# Designing a minibinder for Yarrowia YALI0C16049p

The target is YALI0C16049p, a protein from Yarrowia.

Target sequence: MTMELYSYVGNSRSYAIFYILDKAGVKFTLKESLKGGVFPEDMDARFPLRKIPDLVDGDFHLRETMAVTTYLGEKYADKLGNFVPLTTLEHTKALEWMSFANTEHIPTCSLAGLMIMGQREYVQKDFARLVGIANRNVDVVLEPFLKNNTFLIGERLTYVDVFVAGATLRGFTQLWDKKWQAAHPHFTRWFKTVVNQPEFVKLFGETELCQVFKAPK

Starting binder: SSPNMVRVNFSDYSPEERKKLKRFLKYYKENHGSSPISVDFDDDSEFVLPKSVYFQFLDLLYFF

Computed backbone of the complex, before any changes:
Amino acid sequence: MTMELYSYVGNSRSYAIFYILDKAGVKFTLKESLKGGVFPEDMDARFPLRKIPDLVDGDFHLRETMAVTTYLGEKYADKLGNFVPLTTLEHTKALEWMSFANTEHIPTCSLAGLMIMGQREYVQKDFARLVGIANRNVDVVLEPFLKNNTFLIGERLTYVDVFVAGATLRGFTQLWDKKWQAAHPHFTRWFKTVVNQPEFVKLFGETELCQVFKAPK
Amino acid sequence: SSPNMVRVNFSDYSPEERKKLKRFLKYYKENHGSSPISVDFDDDSEFVLPKSVYFQFLDLLYFF
Repeated sequence: MTMELYSYVGNSRSYAIFYILDKAGVKFTLKESLKGGVFPEDMDARFPLRKIPDLVDGDFHLRETMAVTTYLGEKYADKLGNFVPLTTLEHTKALEWMSFANTEHIPTCSLAGLMIMGQREYVQKDFARLVGIANRNVDVVLEPFLKNNTFLIGERLTYVDVFVAGATLRGFTQLWDKKWQAAHPHFTRWFKTVVNQPEFVKLFGETELCQVFKAPK
Repeated sequence: SSPNMVRVNFSDYSPEERKKLKRFLKYYKENHGSSPISVDFDDDSEFVLPKSVYFQFLDLLYFF
């Protein structure tokens, strides 16, 4: 049975998926999507929205990063052990964290990043609003939680930490500089812990955090 | 080259993609201080990037 993943390495919504597949030793075909502005020839027939990540597992087709991540975690749970949520409450909190990351951090960090790169017109007011939302999410949710918790689910690393780290990575590499990191020590400690895991470094390389933020001109 | 490095050649990219790559690399160097990235920004350059920097460029370049 052949597993196919429509994505590319470094896609903000795909960190946990690549991590699960590697950690579980799953063989799959990477159908590189949107790399160079090009989709695989069969993309429109299988996934007409042209959004990634998308998964094909035999006759089973699945879109949506949260669904694909959850599916793979459950399918390979025996190989993943404590890396997956284990109880009903842990699964419920995993859904809450992934939904939070997918709806509150990816849209804000990614759009701010597009303004920095010049793919979206820089408008200072709009940029400040997006960064403000991302910062408030950290101040209200992530920093207070991680003050008293080493990881997001239970007392161990799970794919939920990798999912949320992927969603916030653009913030740490482009927005949240050394001064900001010093003001958010628990979130920063958690992020460094996740992205410096040997498996994370193997898959995605070493993550260099923003030193000095400079707004786009 | 190092297994943590990716070779990049500007000739492999369209004029539009080269502009985005140069903008990203200038931003990255300015925001990361003593970055290991050694890039001469002329259009004919071949250079080497840390793996994670290359992946971040791909993700931002092609958005979604």

All structures and effects here come from a prediction model rather than measurement, and real binding may differ.

## 1. What does S52->H/D59->Q/L60->Y do?

In the binder's second helix, S52 hydrogen-bonds to the backbone of target E206, and L60 lies against target M117 and R170. D59 forms a salt bridge with that arginine and hydrogen-bonds to target Y8 and S12.

Result: Predicted binding is weaker, and the model cannot place the variant reliably. Glutamine lacks the salt bridge's negative charge, though either bulkier companion could also be responsible.

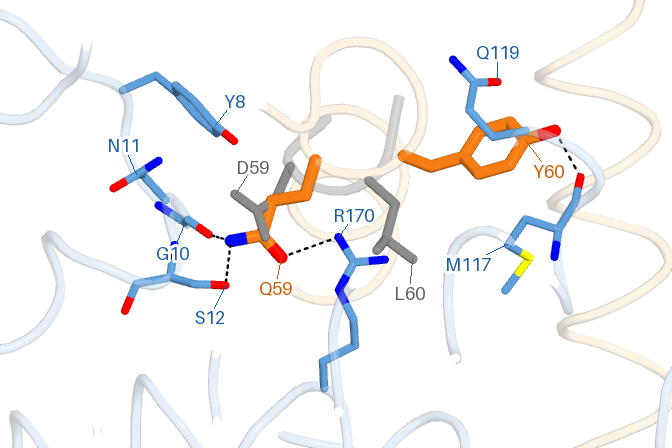
D59->Q and L60->Y near target Y8, S12, M117 and R170, with old side chains gray, new ones orange and target residues blue. Dashes in these pictures mark polar contacts in a single prediction; the discussion ignores those that don't recur across predictions.

## 2. What happens with S52->W alone?

This substitution puts a large ring on the binder where serine meets target G205 and E206.

Result: Predicted affinity is essentially unchanged. Tryptophan keeps the backbone hydrogen bond and reaches target T173, T207 and E208, perhaps offset by contacts lost at binder K51 and Q56. The starting design remains the current lead.

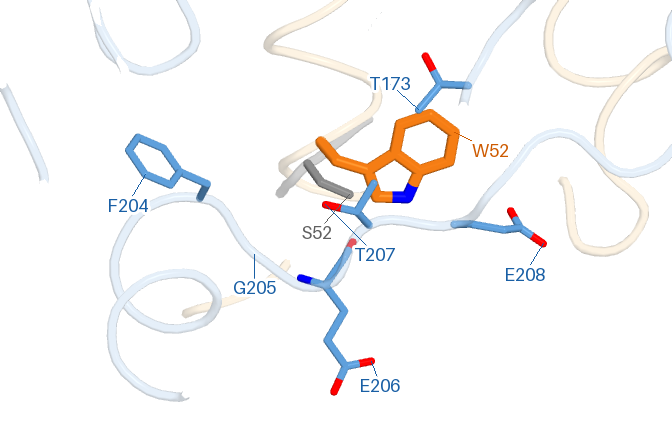
S52->W beside target T173 and F204 through E208.

## 3. How does F24->N/E30->K/F63->L fare?

On the binder's first helix, F24 rests on target M117 and E30 grazes target K214. On the second, F63 contacts target S110 and L114.

Result: The predicted effect is negative, with no dependable binding pose. Removing both aromatic rings may cost hydrophobic packing, but the substitutions cannot be judged separately.

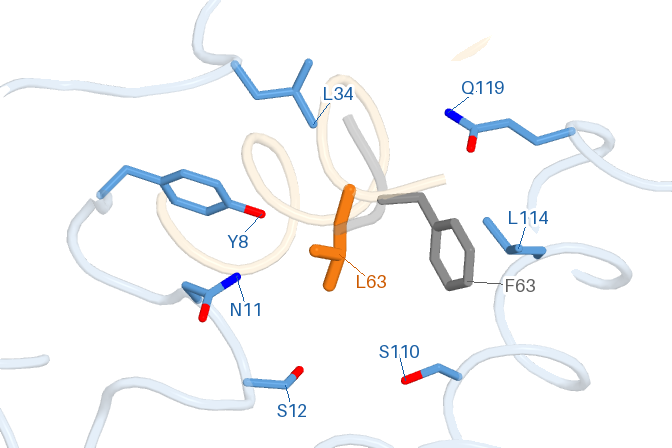
F63->L overlaid on the earlier design's pose, near target S110, L114 and Q119.

## 4. What about Y27->F/N31->T/F63->Y?

Binder Y27 touches target I116 and hydrogen-bonds to the backbone of target Q174. Binder N31 pairs backbone to backbone with target Q211 and V212, while F63 sits on target L114.

Result: Predicted binding holds level. F27 loses the hydrogen bond but still packs, T31 preserves the backbone pairing, and Y63 adds a hydrogen bond to target R13. These conservative swaps seem to leave the essentials intact.

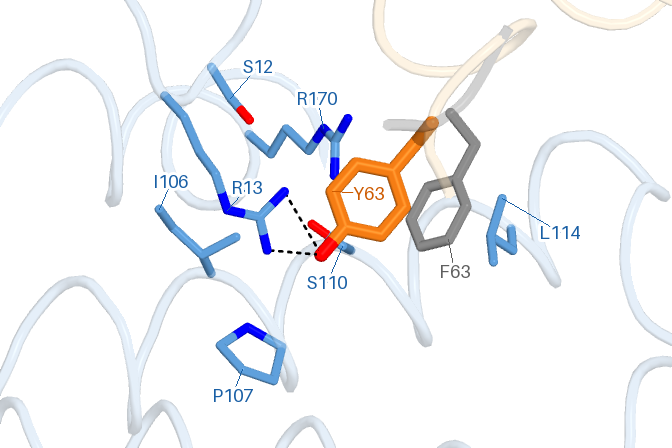
F63->Y among target R13, I106, S110 and L114.

## 5. What does Q56->E change?

Binder Q56, in the second helix, lies against target L169 and T173 and hydrogen-bonds to the latter.

Result: The predicted effect is neutral. Glutamate hydrogen-bonds to target T173 and Q174. It also touches target R170 without forming a salt bridge, which may be why the charge adds little.

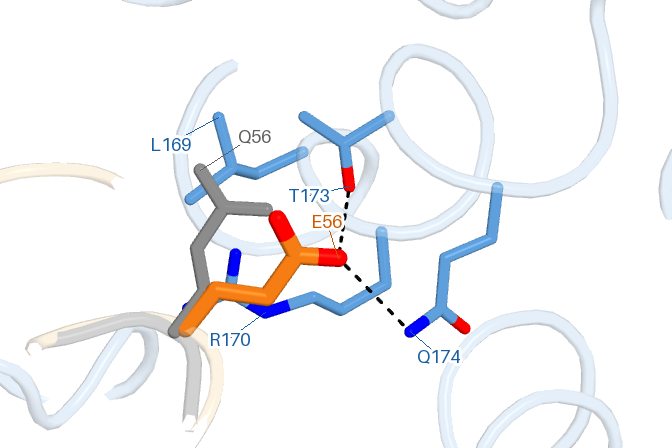
Q56->E with target L169, R170, T173 and Q174.

## 6. How does K51->V/D59->W/F64->M play out?

Binder K51 hydrogen-bonds to the backbone of target K202 and lies along target F204 and G205. D59 pairs with target R170, and the binder's terminal F64 only brushes the target.

Result: The combination is predicted to impair binding, and its placement is uncertain. Valine cannot make lysine's side-chain hydrogen bond, nor tryptophan a salt bridge, so either loss could matter.

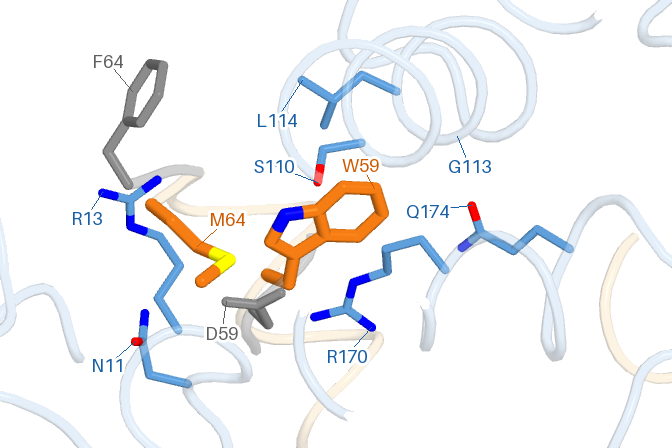
D59->W and F64->M near target N11, R13, L114 and R170.

## 7. What follows from Y27->M/N31->E/D59->W?

Tryptophan again replaces the binder aspartate facing target R170. The other substitutions alter first-helix residues that contact target I116 (Y27) and target Q211 and V212 (N31).

Result: Predicted affinity decreases, and no convincing pose emerges. Every variant so far without an acid at binder position 59 has lost ground, which suggests the charge matters, although none isolates it.

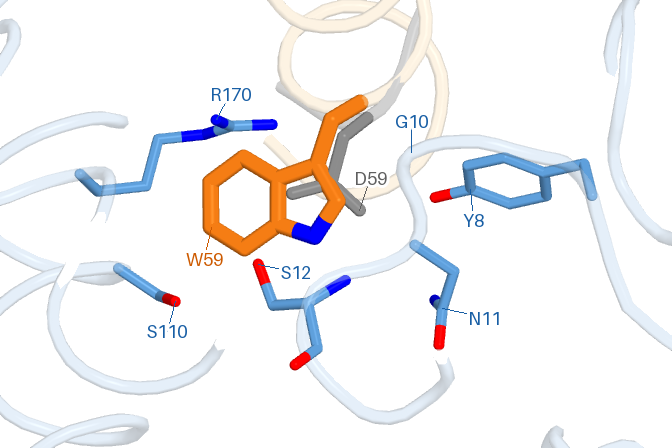
D59->W superimposed on the earlier design's pose, beside target Y8, S12 and R170.

## 8. What is the effect of Y28->R/E30->M/Y62->I?

Binder Y28 hydrogen-bonds to target E208, E30 skims target K214, and Y62 leans on the target loop at L34 and G37.

Result: Predicted binding is weaker. Arginine might seem a natural partner for target E208, but the modelled complex is too uncertain to show such a pairing or explain the decline.

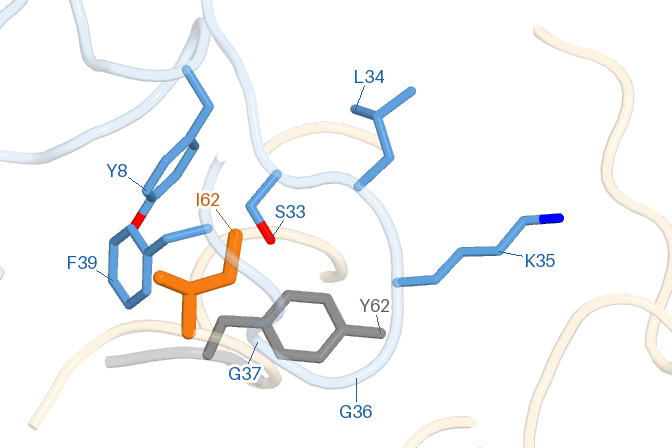
Y62->I beside target Y8 and the loop around L34 and G37.

## 9. Where does Y27->P/N31->Y/Q56->R lead?

The binder's Y27 contacts target I116, its N31 pairs with the backbone of target Q211 and V212, and its Q56 bonds to target T173.

Result: The predicted effect is negative, and the model settles on no clear arrangement. Proline could distort the first helix, while arginine would bring positive charge close to target R170.

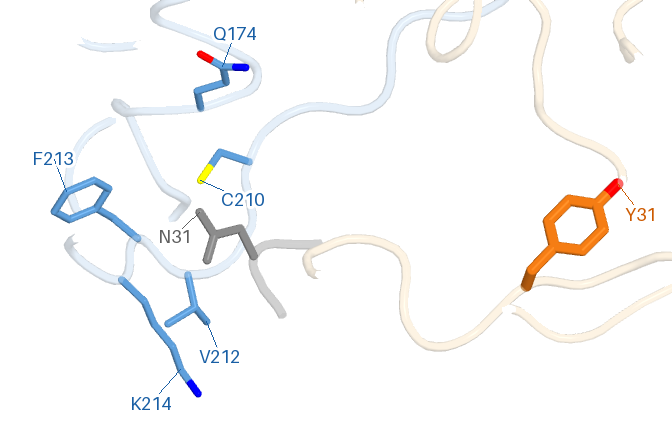
N31->Y laid over the earlier design's pose, near target C210, V212 and K214.

## 10. What does K20->I/S52->N/D59->E do?

Binder K20, in the first helix, touches target Q119. S52 bonds to the backbone of target E206, and D59 pairs with target R170.

Result: Predicted affinity stays about the same. I20 makes no lasting contact, and N52 bonds to the backbone of target F204 instead. E59 retains the salt bridge and hydrogen bonding to target S12, suggesting that either acid can serve.

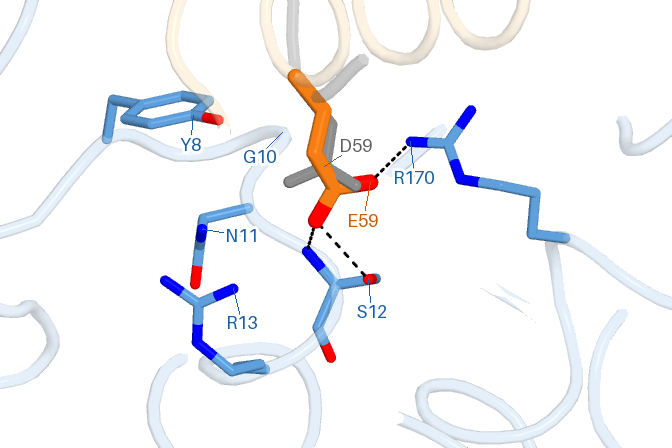
D59->E with target Y8, S12 and R170.

## 11. How does K51->E/F55->D/F63->I fare?

In the binder's second helix, K51 bonds to the backbone of target K202, F55 nestles against target V9, G10 and F204, and F63 meets target L114.

Result: This variant is predicted to impair binding and has no trustworthy pose. Aspartate probably suits the nonpolar patch poorly, though the charge reversal and the loss of F63's ring could contribute.

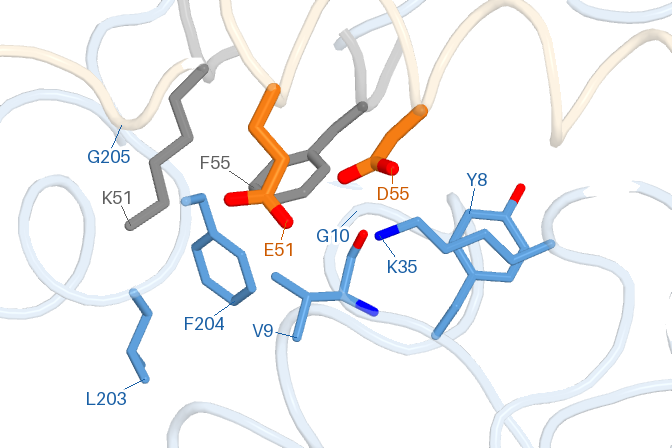
F55->D and K51->E near target V9, G10, F204 and G205.

## 12. What happens with K20->L?

Leucine replaces the binder lysine that rests against target Q119.

Result: Predicted binding is stronger, and this variant becomes the current lead. L20 still touches target Q119. Elsewhere, binder Y62 gains contact with target Y8, and binder R23 loses its bond to the backbone of target I116. These shifts do not clearly explain the gain. Leucine may suit the helix better than lysine or the isoleucine of variant 10.

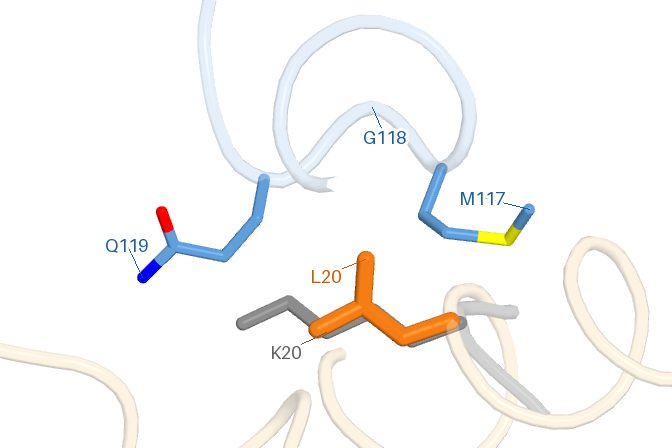
K20->L next to target M117, G118 and Q119.

## 13. What does F63->H change?

Binder F63, which packs against target S110 and L114, takes a smaller, more polar ring.

Result: Predicted binding barely moves. Histidine trades that packing for a hydrogen bond to target Q119, apparently an even exchange.

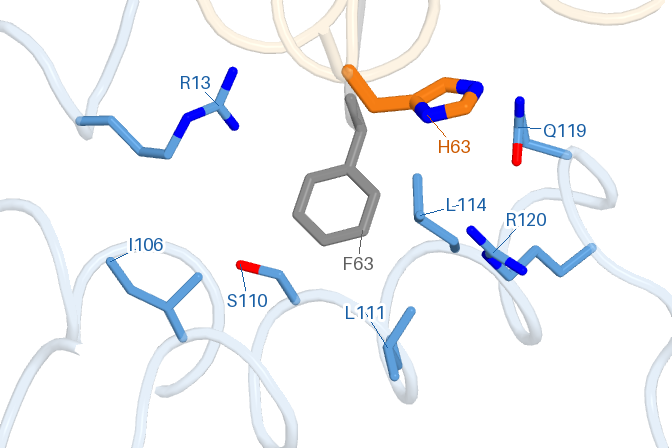
F63->H among target S110, L114 and Q119.

## 14. What about R23->K/N31->T/G33->P?

In the current lead, R23 lies against target M117 and G118. Binder N31 pairs with the backbone of target Q211 and V212, and G33, in the following loop, hardly reaches target Q211.

Result: Predicted affinity increases sharply, making this the current lead. K23 hydrogen-bonds to the backbone of target M117, and T31 keeps the pairing. P33 packs against target Q211, to which binder S34 gains a hydrogen bond. Proline may stiffen the loop in a useful shape, but no substitution is isolated, and N31->T also appeared in neutral variant 4.

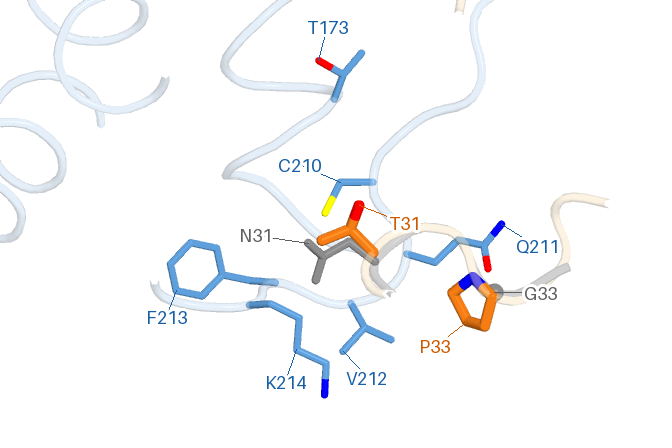
N31->T and G33->P along target C210 through K214.

## 15. What follows from E16->K/Y28->W/Y62->A?

Binder E16, in the first helix, has no persistent target contact, and Y28 hydrogen-bonds to target E208. Binder Y62 now touches target Y8, L34 and K35.

Result: The predicted effect is positive, and all three substitutions join the current lead. W28 still bonds to target E208 and adds packing on target T173, a plausible source of the gain. K16 stays clear of the target and A62 touches only target Y8, so the tyrosine's loop contacts appear dispensable.

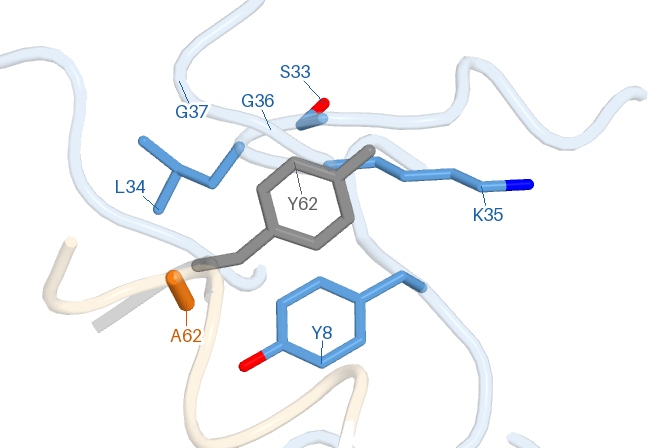
Y62->A near target Y8, L34 and K35.

## 16. What does F63->Y do alone?

This adds a hydroxyl to the binder ring resting on target L114.

Result: Predicted affinity is much the same, so the lead keeps phenylalanine. Tyrosine makes the same contact, and its hydroxyl finds no steady partner this time.

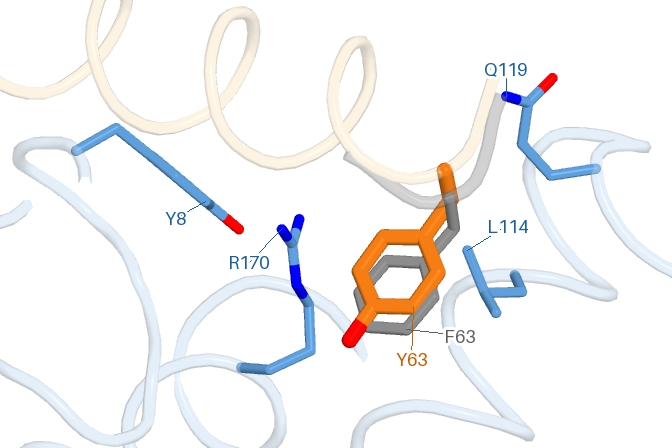
F63->Y with target Y8, L114, Q119 and R170.

## 17. How does K23->A/V53->K/L61->F play out?

Binder K23 hydrogen-bonds to the backbone of target M117. In the second helix, V53 touches target E208 and L61 grazes the target loop around G36.

Result: Predicted binding is far weaker, even though K53 forms a salt bridge with target E208. A23 and F61 make no stable contacts, binder Y27 loses packing on target M117 and Q174, and binder Q56 loses its bond to target T173. Removing the lysine may loosen the first helix's hold, though the blame could be shared.

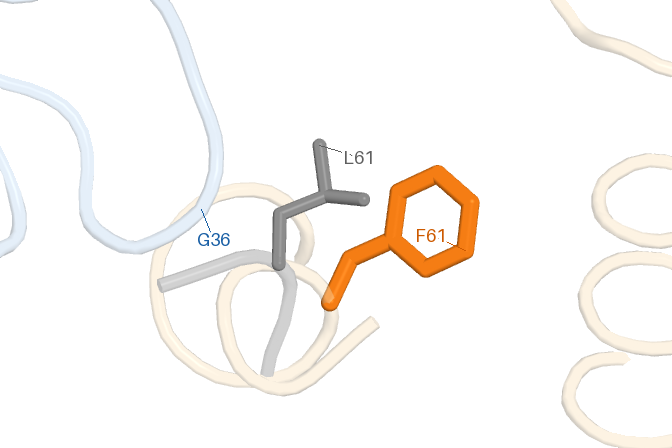
L61->F near target G36.

## 18. What is the effect of Y27->F/S35->K/F64->V?

Binder Y27 lies against target I116, M117 and Q174. In the binder's loop, S35 hydrogen-bonds to target E208, while terminal F64 just brushes target Q119.

Result: Predicted affinity decreases. F27 and V64 keep their predecessors' contacts, but K35 touches target E208 without bonding to it. Binder W28 also loses its bond to that glutamate and its packing on target T173. Since Y27->F was tolerated in variant 4, S35->K is the likelier cause.

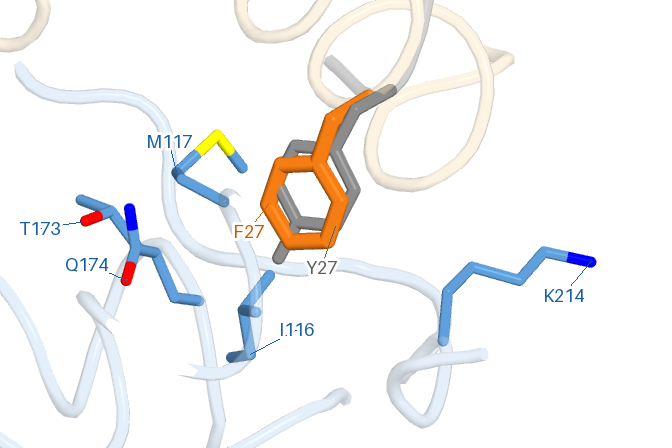
Y27->F against target I116, M117 and Q174.

## What the predictions favor

Variant 15 is the best overall, with far stronger predicted binding than the start and a confidently modelled interface. It carries E16->K/K20->L/R23->K/Y28->W/N31->T/G33->P/Y62->A.

Final binder: SSPNMVRVNFSDYSPKERKLLKKFLKYWKETHPSSPISVDFDDDSEFVLPKSVYFQFLDLLAFF

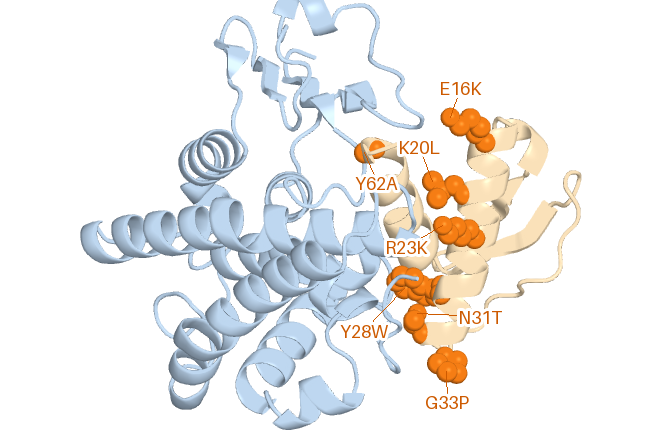
The final complex, with the target pale blue, the binder pale orange and side chains that differ from the start as orange spheres.

Along the binder's first helix, the predictions favor leucine at 20, a long basic residue at 23 and aromatic rings at 24 and 27, covering target I116, M117 and Q119. The best design places tryptophan at 28 against target T173 and E208. Its T31, H32, P33 and S34 follow the target loop from E208 to K214, and the small S35 hydrogen-bonds to target E208.

On the second helix, they favor an acid at 59 for target R170, alongside lysine at 51, phenylalanine at 55 for target V9 and F204, glutamine or glutamate at 56 for target T173, and leucine at 60 for target M117. Position 63 accepts phenylalanine, tyrosine or histidine, position 52 tolerates varied sizes, and alanine suffices at 62.

The choices to avoid are inferred from combined substitutions: removing the acid at 59, trimming 23 to alanine, putting proline at 27, or replacing the rings at 24 and 55 with polar groups. Every variant that added a positive charge beside target E208 also had weaker predicted binding, even when a salt bridge formed.